Student: The target is the bacterial ribonuclease VapC.

Target sequence: MIGLDTNVLARYYVADTADAESARQREAARRLIDSGAPLAVSKTALLELEWVMRGYYEFDPGRILRALRHLLALPYVEIEDRAAVEAALSHYESGLDFADAMHHAAYRQCRAMATFDDRRFARRAKRMGLTPPVVQPT

Starting binder: ESEAERLIRRFRRFDREFRRRFRDLLELAAAVARAGSSSESDRLLRWIRRQMRSLLSLFGFVVRDFRRELRRIRRAQ

The two are predicted to dock like this:
């Protein structure tokens, strides 16, 4: 079982025309990920991958979602807490910030998720009908 | 906005978020250290170290990408 670091995933999913080193790294990442060897991807790596694609490469959410779904569909890839990640991807597709979606999905078995976070997250969760409901302590 | 200016703006945004995340880990490490020495605190400090190493690896990746792209843009001029 080989764990994938975020930079290996980034080489795989972000096309790069720069230089020979990045081309070698991209080919090495492709060989590893396409090899069929047992691979592991953590929730941290998924969060970091989405962050770098959105925050640095400025990919739109649709492109990011396609990359994340492709990764989850690869044979021999074990995703940490796959059920939560799949739920988070559905909410991300509906417009929820990915970090918020991943955080909320971790509480999917709870009666509610309590937060002091900004009204934007709580309001969006209510509009989307998320379960468990997101509530603000009073 | 020129291509170079867009690239620098993207990097600055990433850099700000990296610094915030790294500082948060440093503050957590300081809090664990103040709580005293135990096997639990040692385990948490090792976990924090791993997270910091992951962030530094990602930052290095982005810095190398930034340098390559900046060279490409300058050559096209």
């Amino acid at each position: 079982m080989i764990g994938l670091d975020t930079n290996v995933l980034a080489r795989y999913y972000v096309a790069d025309t720069a230089d020979a080193e990045s081309a070698r790294q991209r080919e090495a990442a492709r060989r590893l990920i396409d090899s069929g060897a047992p691979l592991a991807v953590s929730k941290t790596a998924l969060l970091e991958l989405e962050w770098v694609m959105r925050g640095y490469y400025e990919f739109d959410p649709g492109r990011i979602l396609r990359a994340l779904r492709h990764l989850l569909a690869l044979p021999y890839v074990e995703i940490e807490d796959r059920a939560a990640v799949e739920a988070a991807l559905s909410h991300y597709e509906s417009g929820l910030d990915f970090a918020d979606a991943m955080h909320h999905a971790a509480y999917r078995q709870c009666r509610a998720m309590a937060t002091f976070d900004d009204r934007r997250f709580a309001r969006r969760a209510k509009r989307m009908g998320l379960t468990p409901p997101v509530v603000q302590p009073t | 906005e020129s291509e170079a200016e867009r690239l620098i703006r993207r990097f600055r945004r990433f850099d700000r978020e990296f610094r915030r995340r790294f500082r948060d880990l440093l503050e957590l490490a300081a809090a664990v250290a103040r709580a005293g020495s135990s096997s639990e605190s040692d385990r948490l400090l090792r976990w924090i170290r791993r997270q910091m190493r992951s962030l530094l690896s990602l930052f290095g990746f982005v810095v190398r990408d930034f340098r390559r792209e900046l060279r490409r843009i300058r050559r096209a001029q």

Tutor: Every structure and binding effect we discuss is predicted by computation, not measured.

Student: Does E17S weaken or strengthen the binder's grip on the target?

Tutor: It is predicted to strengthen it. In the binder's first helix, E17 rests against the target's W51. Serine keeps that contact and adds a hydrogen bond, so a small, uncharged polar group seems to suit the tryptophan better than a carboxylate. Although the binder's D65 loses a hydrogen bond to target Y56, this mutant becomes the reference, the design we build on and compare against.

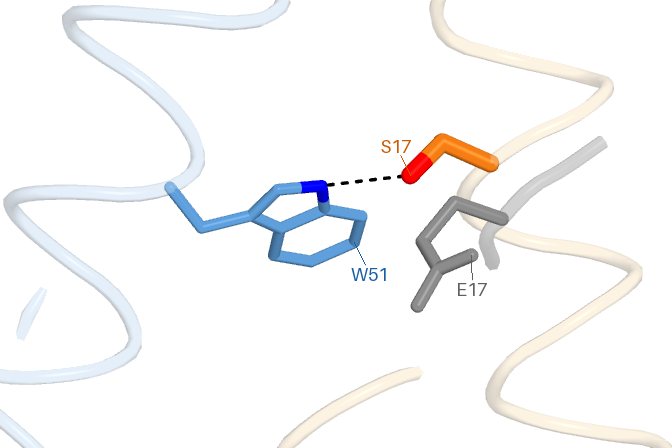
E17S beside target W51, with the old side chain in gray, the new one in orange and target residues in blue. Dashes in these pictures mark polar contacts in a single prediction; a bond that most other predictions lack is treated as absent in the text.

Student: Would R13F likely compromise the binder's hold?

Tutor: Yes, severely, according to the prediction. R13, also in the first helix, forms a salt bridge with the target's E58. Phenylalanine has no charge to offer, which may explain why the mutant finds no reliable binding position.

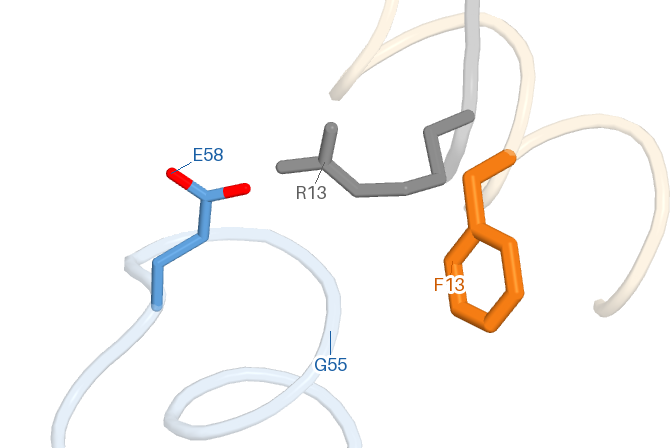
R13F with target G55 and E58.

Student: Suppose R9A is introduced. What happens to binding?

Tutor: Probably little at all. Neither arginine nor alanine at this first-helix position makes lasting contact with the target, so the reference keeps R9.

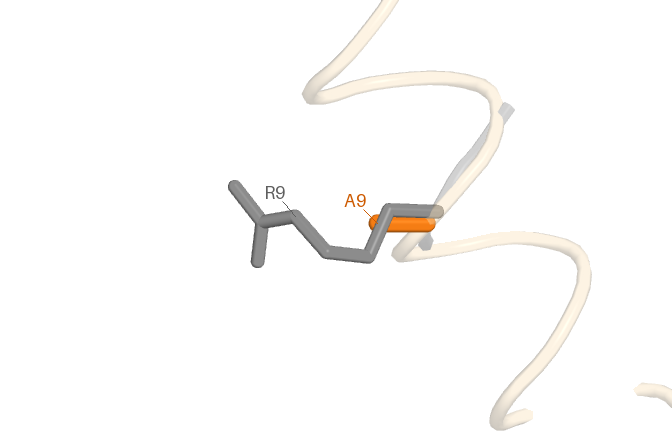
R9A, with no target residue near enough to draw.

Student: Is V62F deleterious to binding?

Tutor: Yes, it is predicted to be. V62, in the second helix, lies against the target's Y56. Phenylalanine reaches target V52 and Y57 as well, but its neighbors pay: the binder's R10 comes off Y56, F61 comes off target A10, and D65 trades its hydrogen bond to Y57 for one to Y56. The ring may be too bulky to fit without disturbing them.

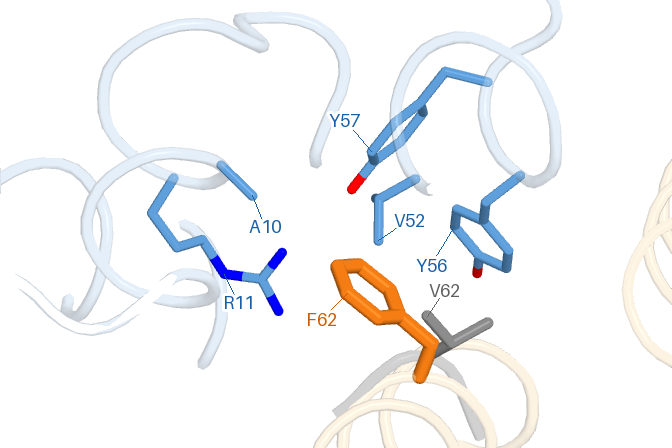
V62F among target A10, R11, V52, Y56 and Y57.

Student: How does F14I/S17L/S54Y look for binding?

Tutor: Very poor in the prediction. In the reference, F14 nestles among the target's W51, V52, G55 and Y56, S17 hydrogen-bonds to W51, and S54, in the second helix, hydrogen-bonds to target E48. The mutant replaces the ring and both small polar residues, and no dependable complex emerges. Any of the changes could be responsible.

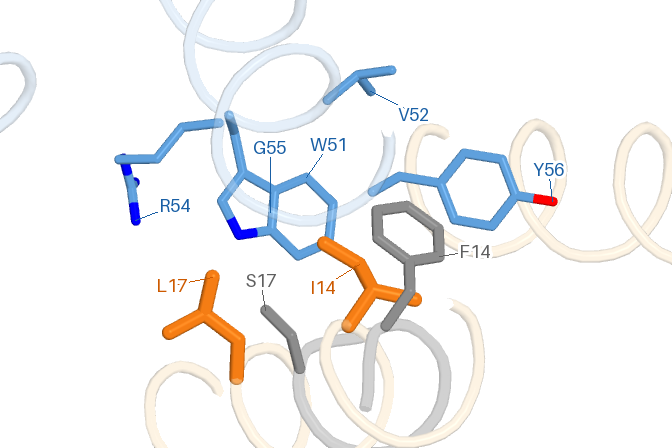
F14I and S17L with target W51, V52, R54, G55 and Y56.

Student: Does R21M/L55K/F66L loosen or tighten the grip?

Tutor: The predicted grip is far looser. The binder's R21 and L55 lean on the target's W51 from the first and second helices, while F66 grazes target Y56. The mutant has no trustworthy placement, so its contacts are unknown. Putting a charged lysine where leucine covers the tryptophan could be costly, but that change is not tested alone.

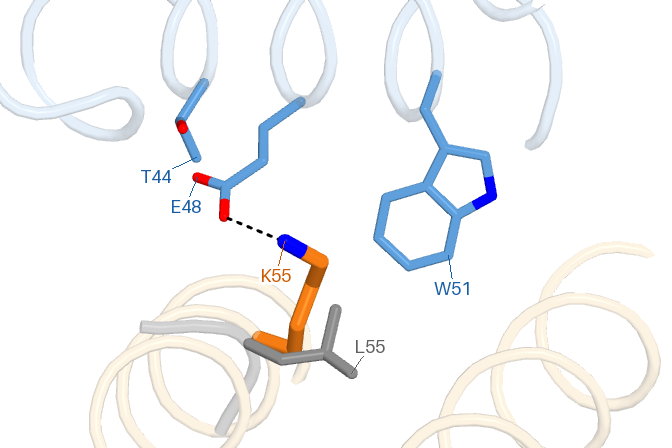
L55K with target T44, E48 and W51.

Student: Would R13Y be expected to compromise the hold?

Tutor: Yes, badly. Tyrosine settles against the target's G55 and gives up the arginine's salt bridge to E58. The binder's R9 pairs with E58 instead, evidently without making up the loss. Together with R13F, this suggests that a long, positive side chain suits this spot better than an aromatic ring.

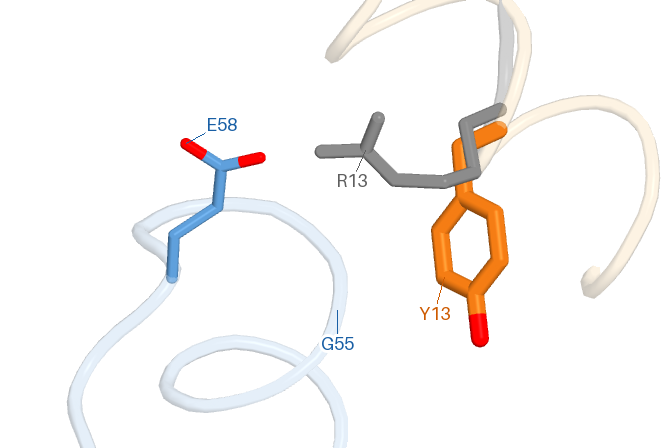
R13Y with target G55 and E58.

Student: Suppose the binder carries R71A. What happens then?

Tutor: Predicted binding hardly moves. R71, late in the second helix, only brushes the target's D19, and alanine makes no persistent contact. So marginal an encounter apparently contributes little, even between opposite charges. The reference stays as it is.

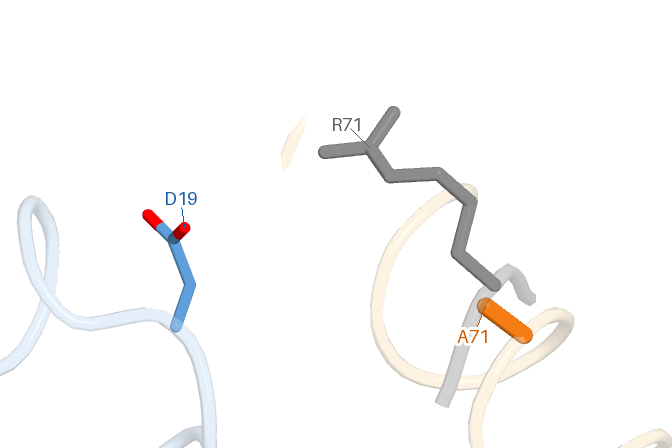
R71A near target D19.

Student: Is F14S harmful to binding?

Tutor: Yes, it is predicted to be very harmful. Serine is too small and polar to cover the target's W51, V52, G55 and Y56 as phenylalanine does, and the binder no longer docks convincingly. Because this change comes alone, it points to F14 as a hydrophobic anchor.

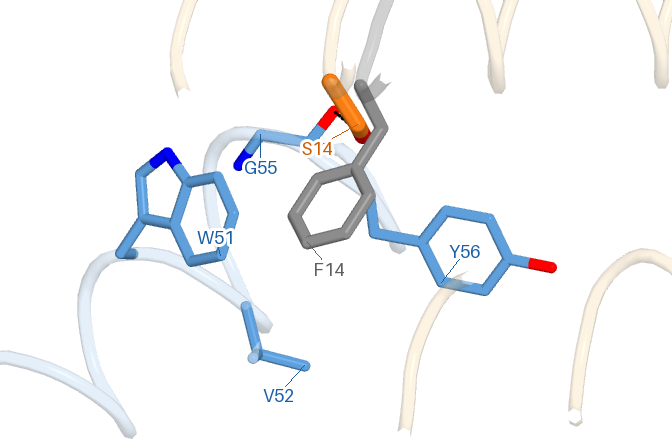
F14S with target W51, V52, G55 and Y56.

Student: How does L58T look?

Tutor: Promising: predicted binding improves. L58, in the second helix, sits against the target's T6, E48, W51 and V52. Threonine lets go of V52 but keeps the rest and hydrogen-bonds to E48. Around it, the binder's Q51 gains a hydrogen bond to target T44, the backbone of L55 gains one to E48, and V62 now meets V52. A compact side chain with a hydroxyl seems to fit this partly polar site. This mutant is the new reference.

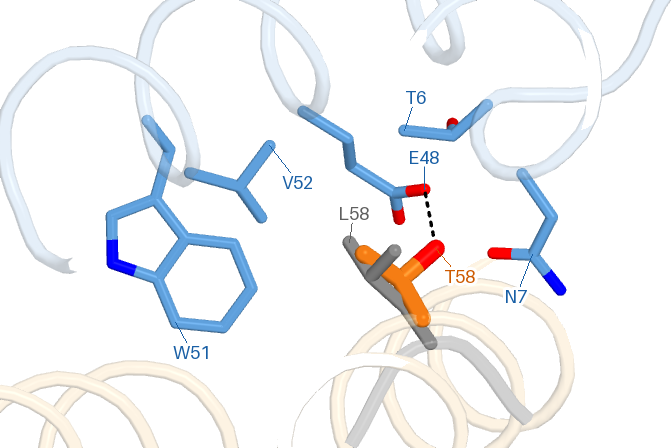
L58T among target T6, N7, E48, W51 and V52.

Student: Does T58I weaken or strengthen the grip?

Tutor: It weakens it in the model. Isoleucine touches the target's T6, N7 and V52 but leaves E48 and W51. Both the threonine's hydrogen bond to E48 and the one from the binder's L55 backbone disappear. Since isoleucine branches as threonine does, the advantage probably lies in threonine's hydroxyl or smaller size. T58 stays.

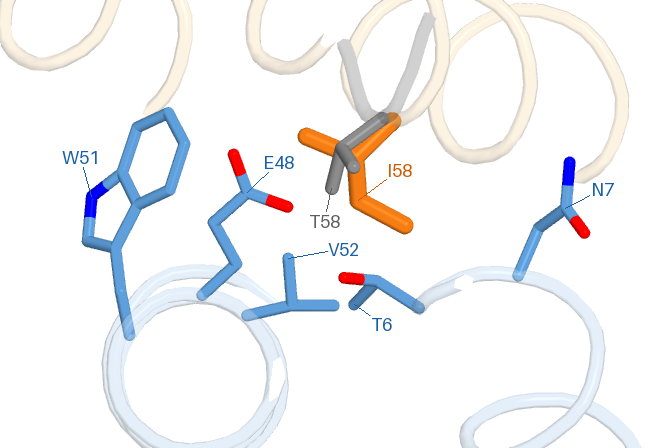
T58I among target T6, N7, E48, W51 and V52.

Student: Would L44M likely compromise the hold?

Tutor: Unlikely; the predicted hold stays about the same. This second-helix position has no consistent contact with the target as either leucine or methionine, and the change is not kept.

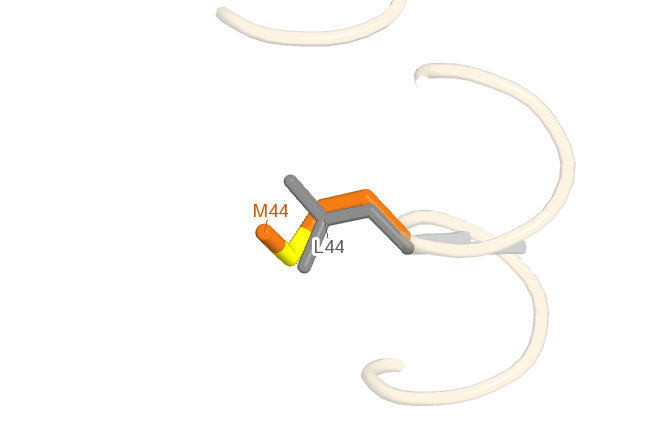
L44M, with no target residue close enough to show.

Student: Suppose R13W/R21K/E69V goes in. What happens to binding?

Tutor: It would probably weaken. R13, which only skims the target's E58 in this reference, becomes a tryptophan resting on target G55. Lysine preserves the contact of R21 with target W51, and position 69, in the second helix, has no regular partner before or after. The binder's D65 and F66 gain hydrogen bonds to target Y56, while F11 loses its packing there. The result fits the other aromatics at position 13, though the blame cannot be assigned.

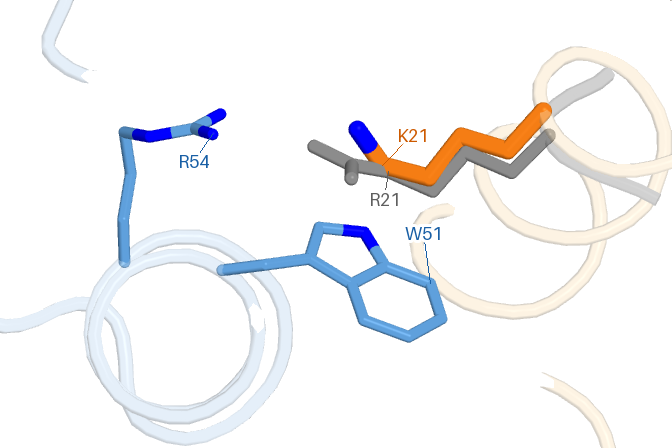
R21K with target W51 and R54.

Student: Is E69H deleterious?

Tutor: Yes, the prediction says so. Glutamate has no stable contact here, and histidine only just reaches the target's D16 and Y56. Again the binder's F66 gains a backbone hydrogen bond to Y56 while F11 slips off it. That may be an unfavorable trade, but the histidine's own contacts explain little.

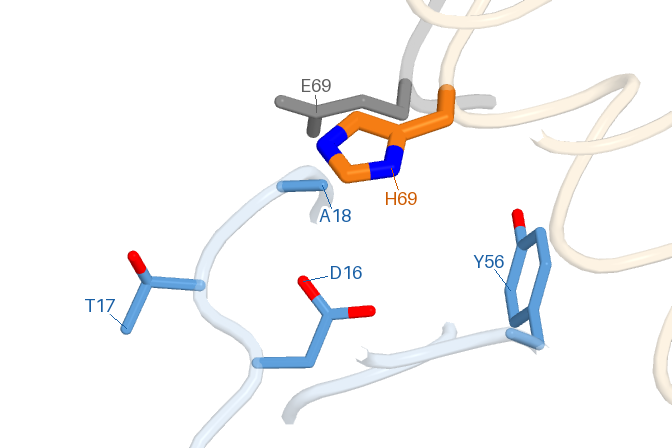
E69H near target D16, T17, A18 and Y56.

Student: How does S57Y look for binding?

Tutor: Poor; predicted binding deteriorates. Serine and tyrosine at this second-helix position both make only glancing contact with the target's N7. The ring adds bulk without finding a partner, but the contacts give no clear reason for the decline.

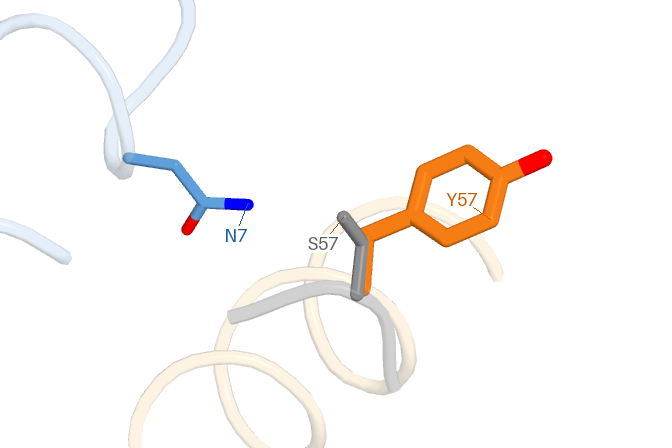
S57Y beside target N7.

Student: Does L7I weaken or strengthen the grip?

Tutor: Neither; the computed grip is essentially unchanged. Early in the first helix, leucine and isoleucine alike just graze the target's Y56. The binder's E69 picks up a hydrogen bond to that tyrosine with no clear benefit, so the reference retains L7.

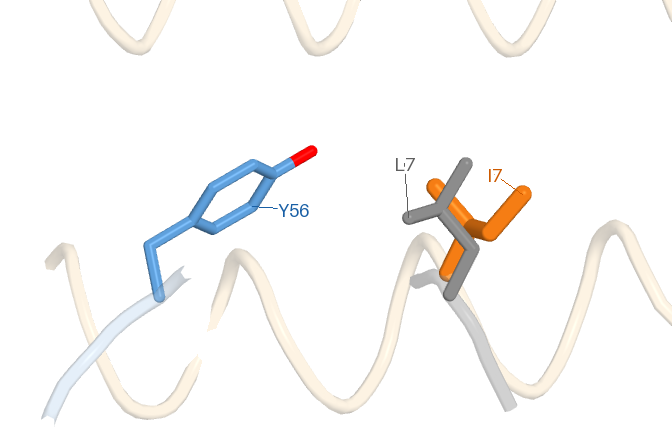
L7I beside target Y56.

Student: Would F11T/S54A/R68N likely compromise the hold?

Tutor: Yes, a large loss is predicted. At position 11, threonine scarcely reaches the target's Y56, which phenylalanine presses against. Alanine cannot make the hydrogen bond from S54 to target E48. In the second helix, R68 has a salt bridge to target D19 and a hydrogen bond to S22, whereas asparagine holds on to D19 alone, without the charge pairing. The binder's T58 also leaves target T6. Several supports go together, so their individual worth is unclear.

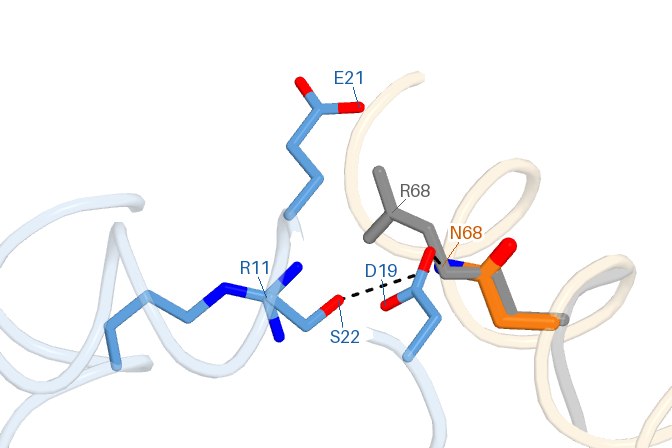
R68N with target R11, D19, E21 and S22.

Student: Suppose R9A/S37P/F61N is introduced. What happens to binding?

Tutor: It would likely improve. Position 9 and position 37, in the loop between the helices, stay clear of lasting target contact. F61, in the second helix, lies on the target's N7, A10 and R11. Asparagine remains against N7 and hydrogen-bonds to R11, and the binder's S57 gains a backbone hydrogen bond to N7. An amide plausibly suits these polar neighbors, and R9A alone was neutral earlier. Still, proline could help by stiffening the loop, so F61N cannot take sole credit. All three changes are kept.

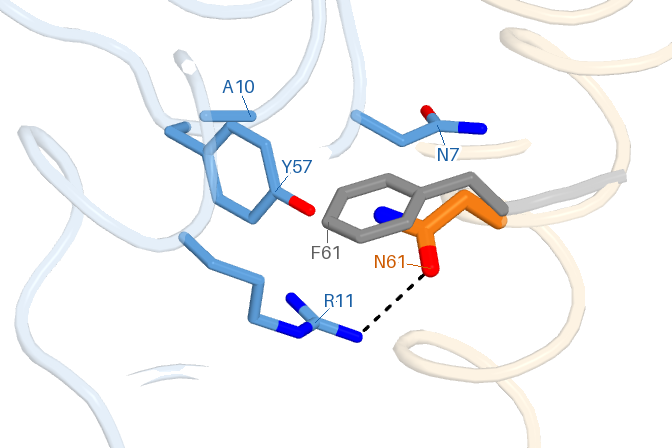
F61N with target N7, A10, R11 and Y57.

Student: Which design comes out best overall?

Tutor: That last mutant, which carries R9A/E17S/S37P/L58T/F61N relative to the start. Its predicted binding is far better than the starting binder's, and its interface is modelled with confidence.

Final binder: ESEAERLIARFRRFDRSFRRRFRDLLELAAAVARAGPSSESDRLLRWIRRQMRSLLSTFGNVVRDFRRELRRIRRAQ

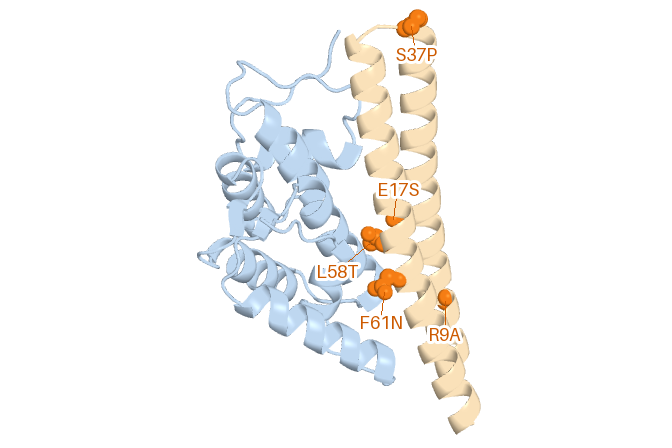
The final complex, with the target in pale blue, the binder in pale orange and side chains that differ from the start as orange spheres.

Student: What does this target want from a binder?

Tutor: The predictions favor hydrophobic cover over the target's W51, V52 and Y56. The binder's F14 has the clearest evidence as an anchor. F18, L55 and the long side chain of R21 lie on W51, while L7, F11 and F66 gather around Y56. At position 62, a compact valine is preferred to phenylalanine.

Beside that patch, they favor small polar side chains with hydrogen-bond partners: the binder's S17 for target W51, and T58 for target E48. The final model also pairs the binder's S54 with E48, Q51 with T44, S57 with N7 and N61 with R11, though the value of each bond is not isolated.

At the edges, they favor complementary charges: the binder's R10 with target E58, D65 with target R11, and R68 with target D19. Arginine is also preferred at position 13, although its salt bridge does not persist in every model.

They argue against aromatic rings at binder positions 13, 57 and 62, serine at 14, a purely hydrophobic side chain at 58 and histidine at 69. The substitutions at 7, 9, 44 and 71 make little predicted difference on their own. Throughout, matching a side chain's size and polarity to its target neighbors appears to matter more than touching more of the surface.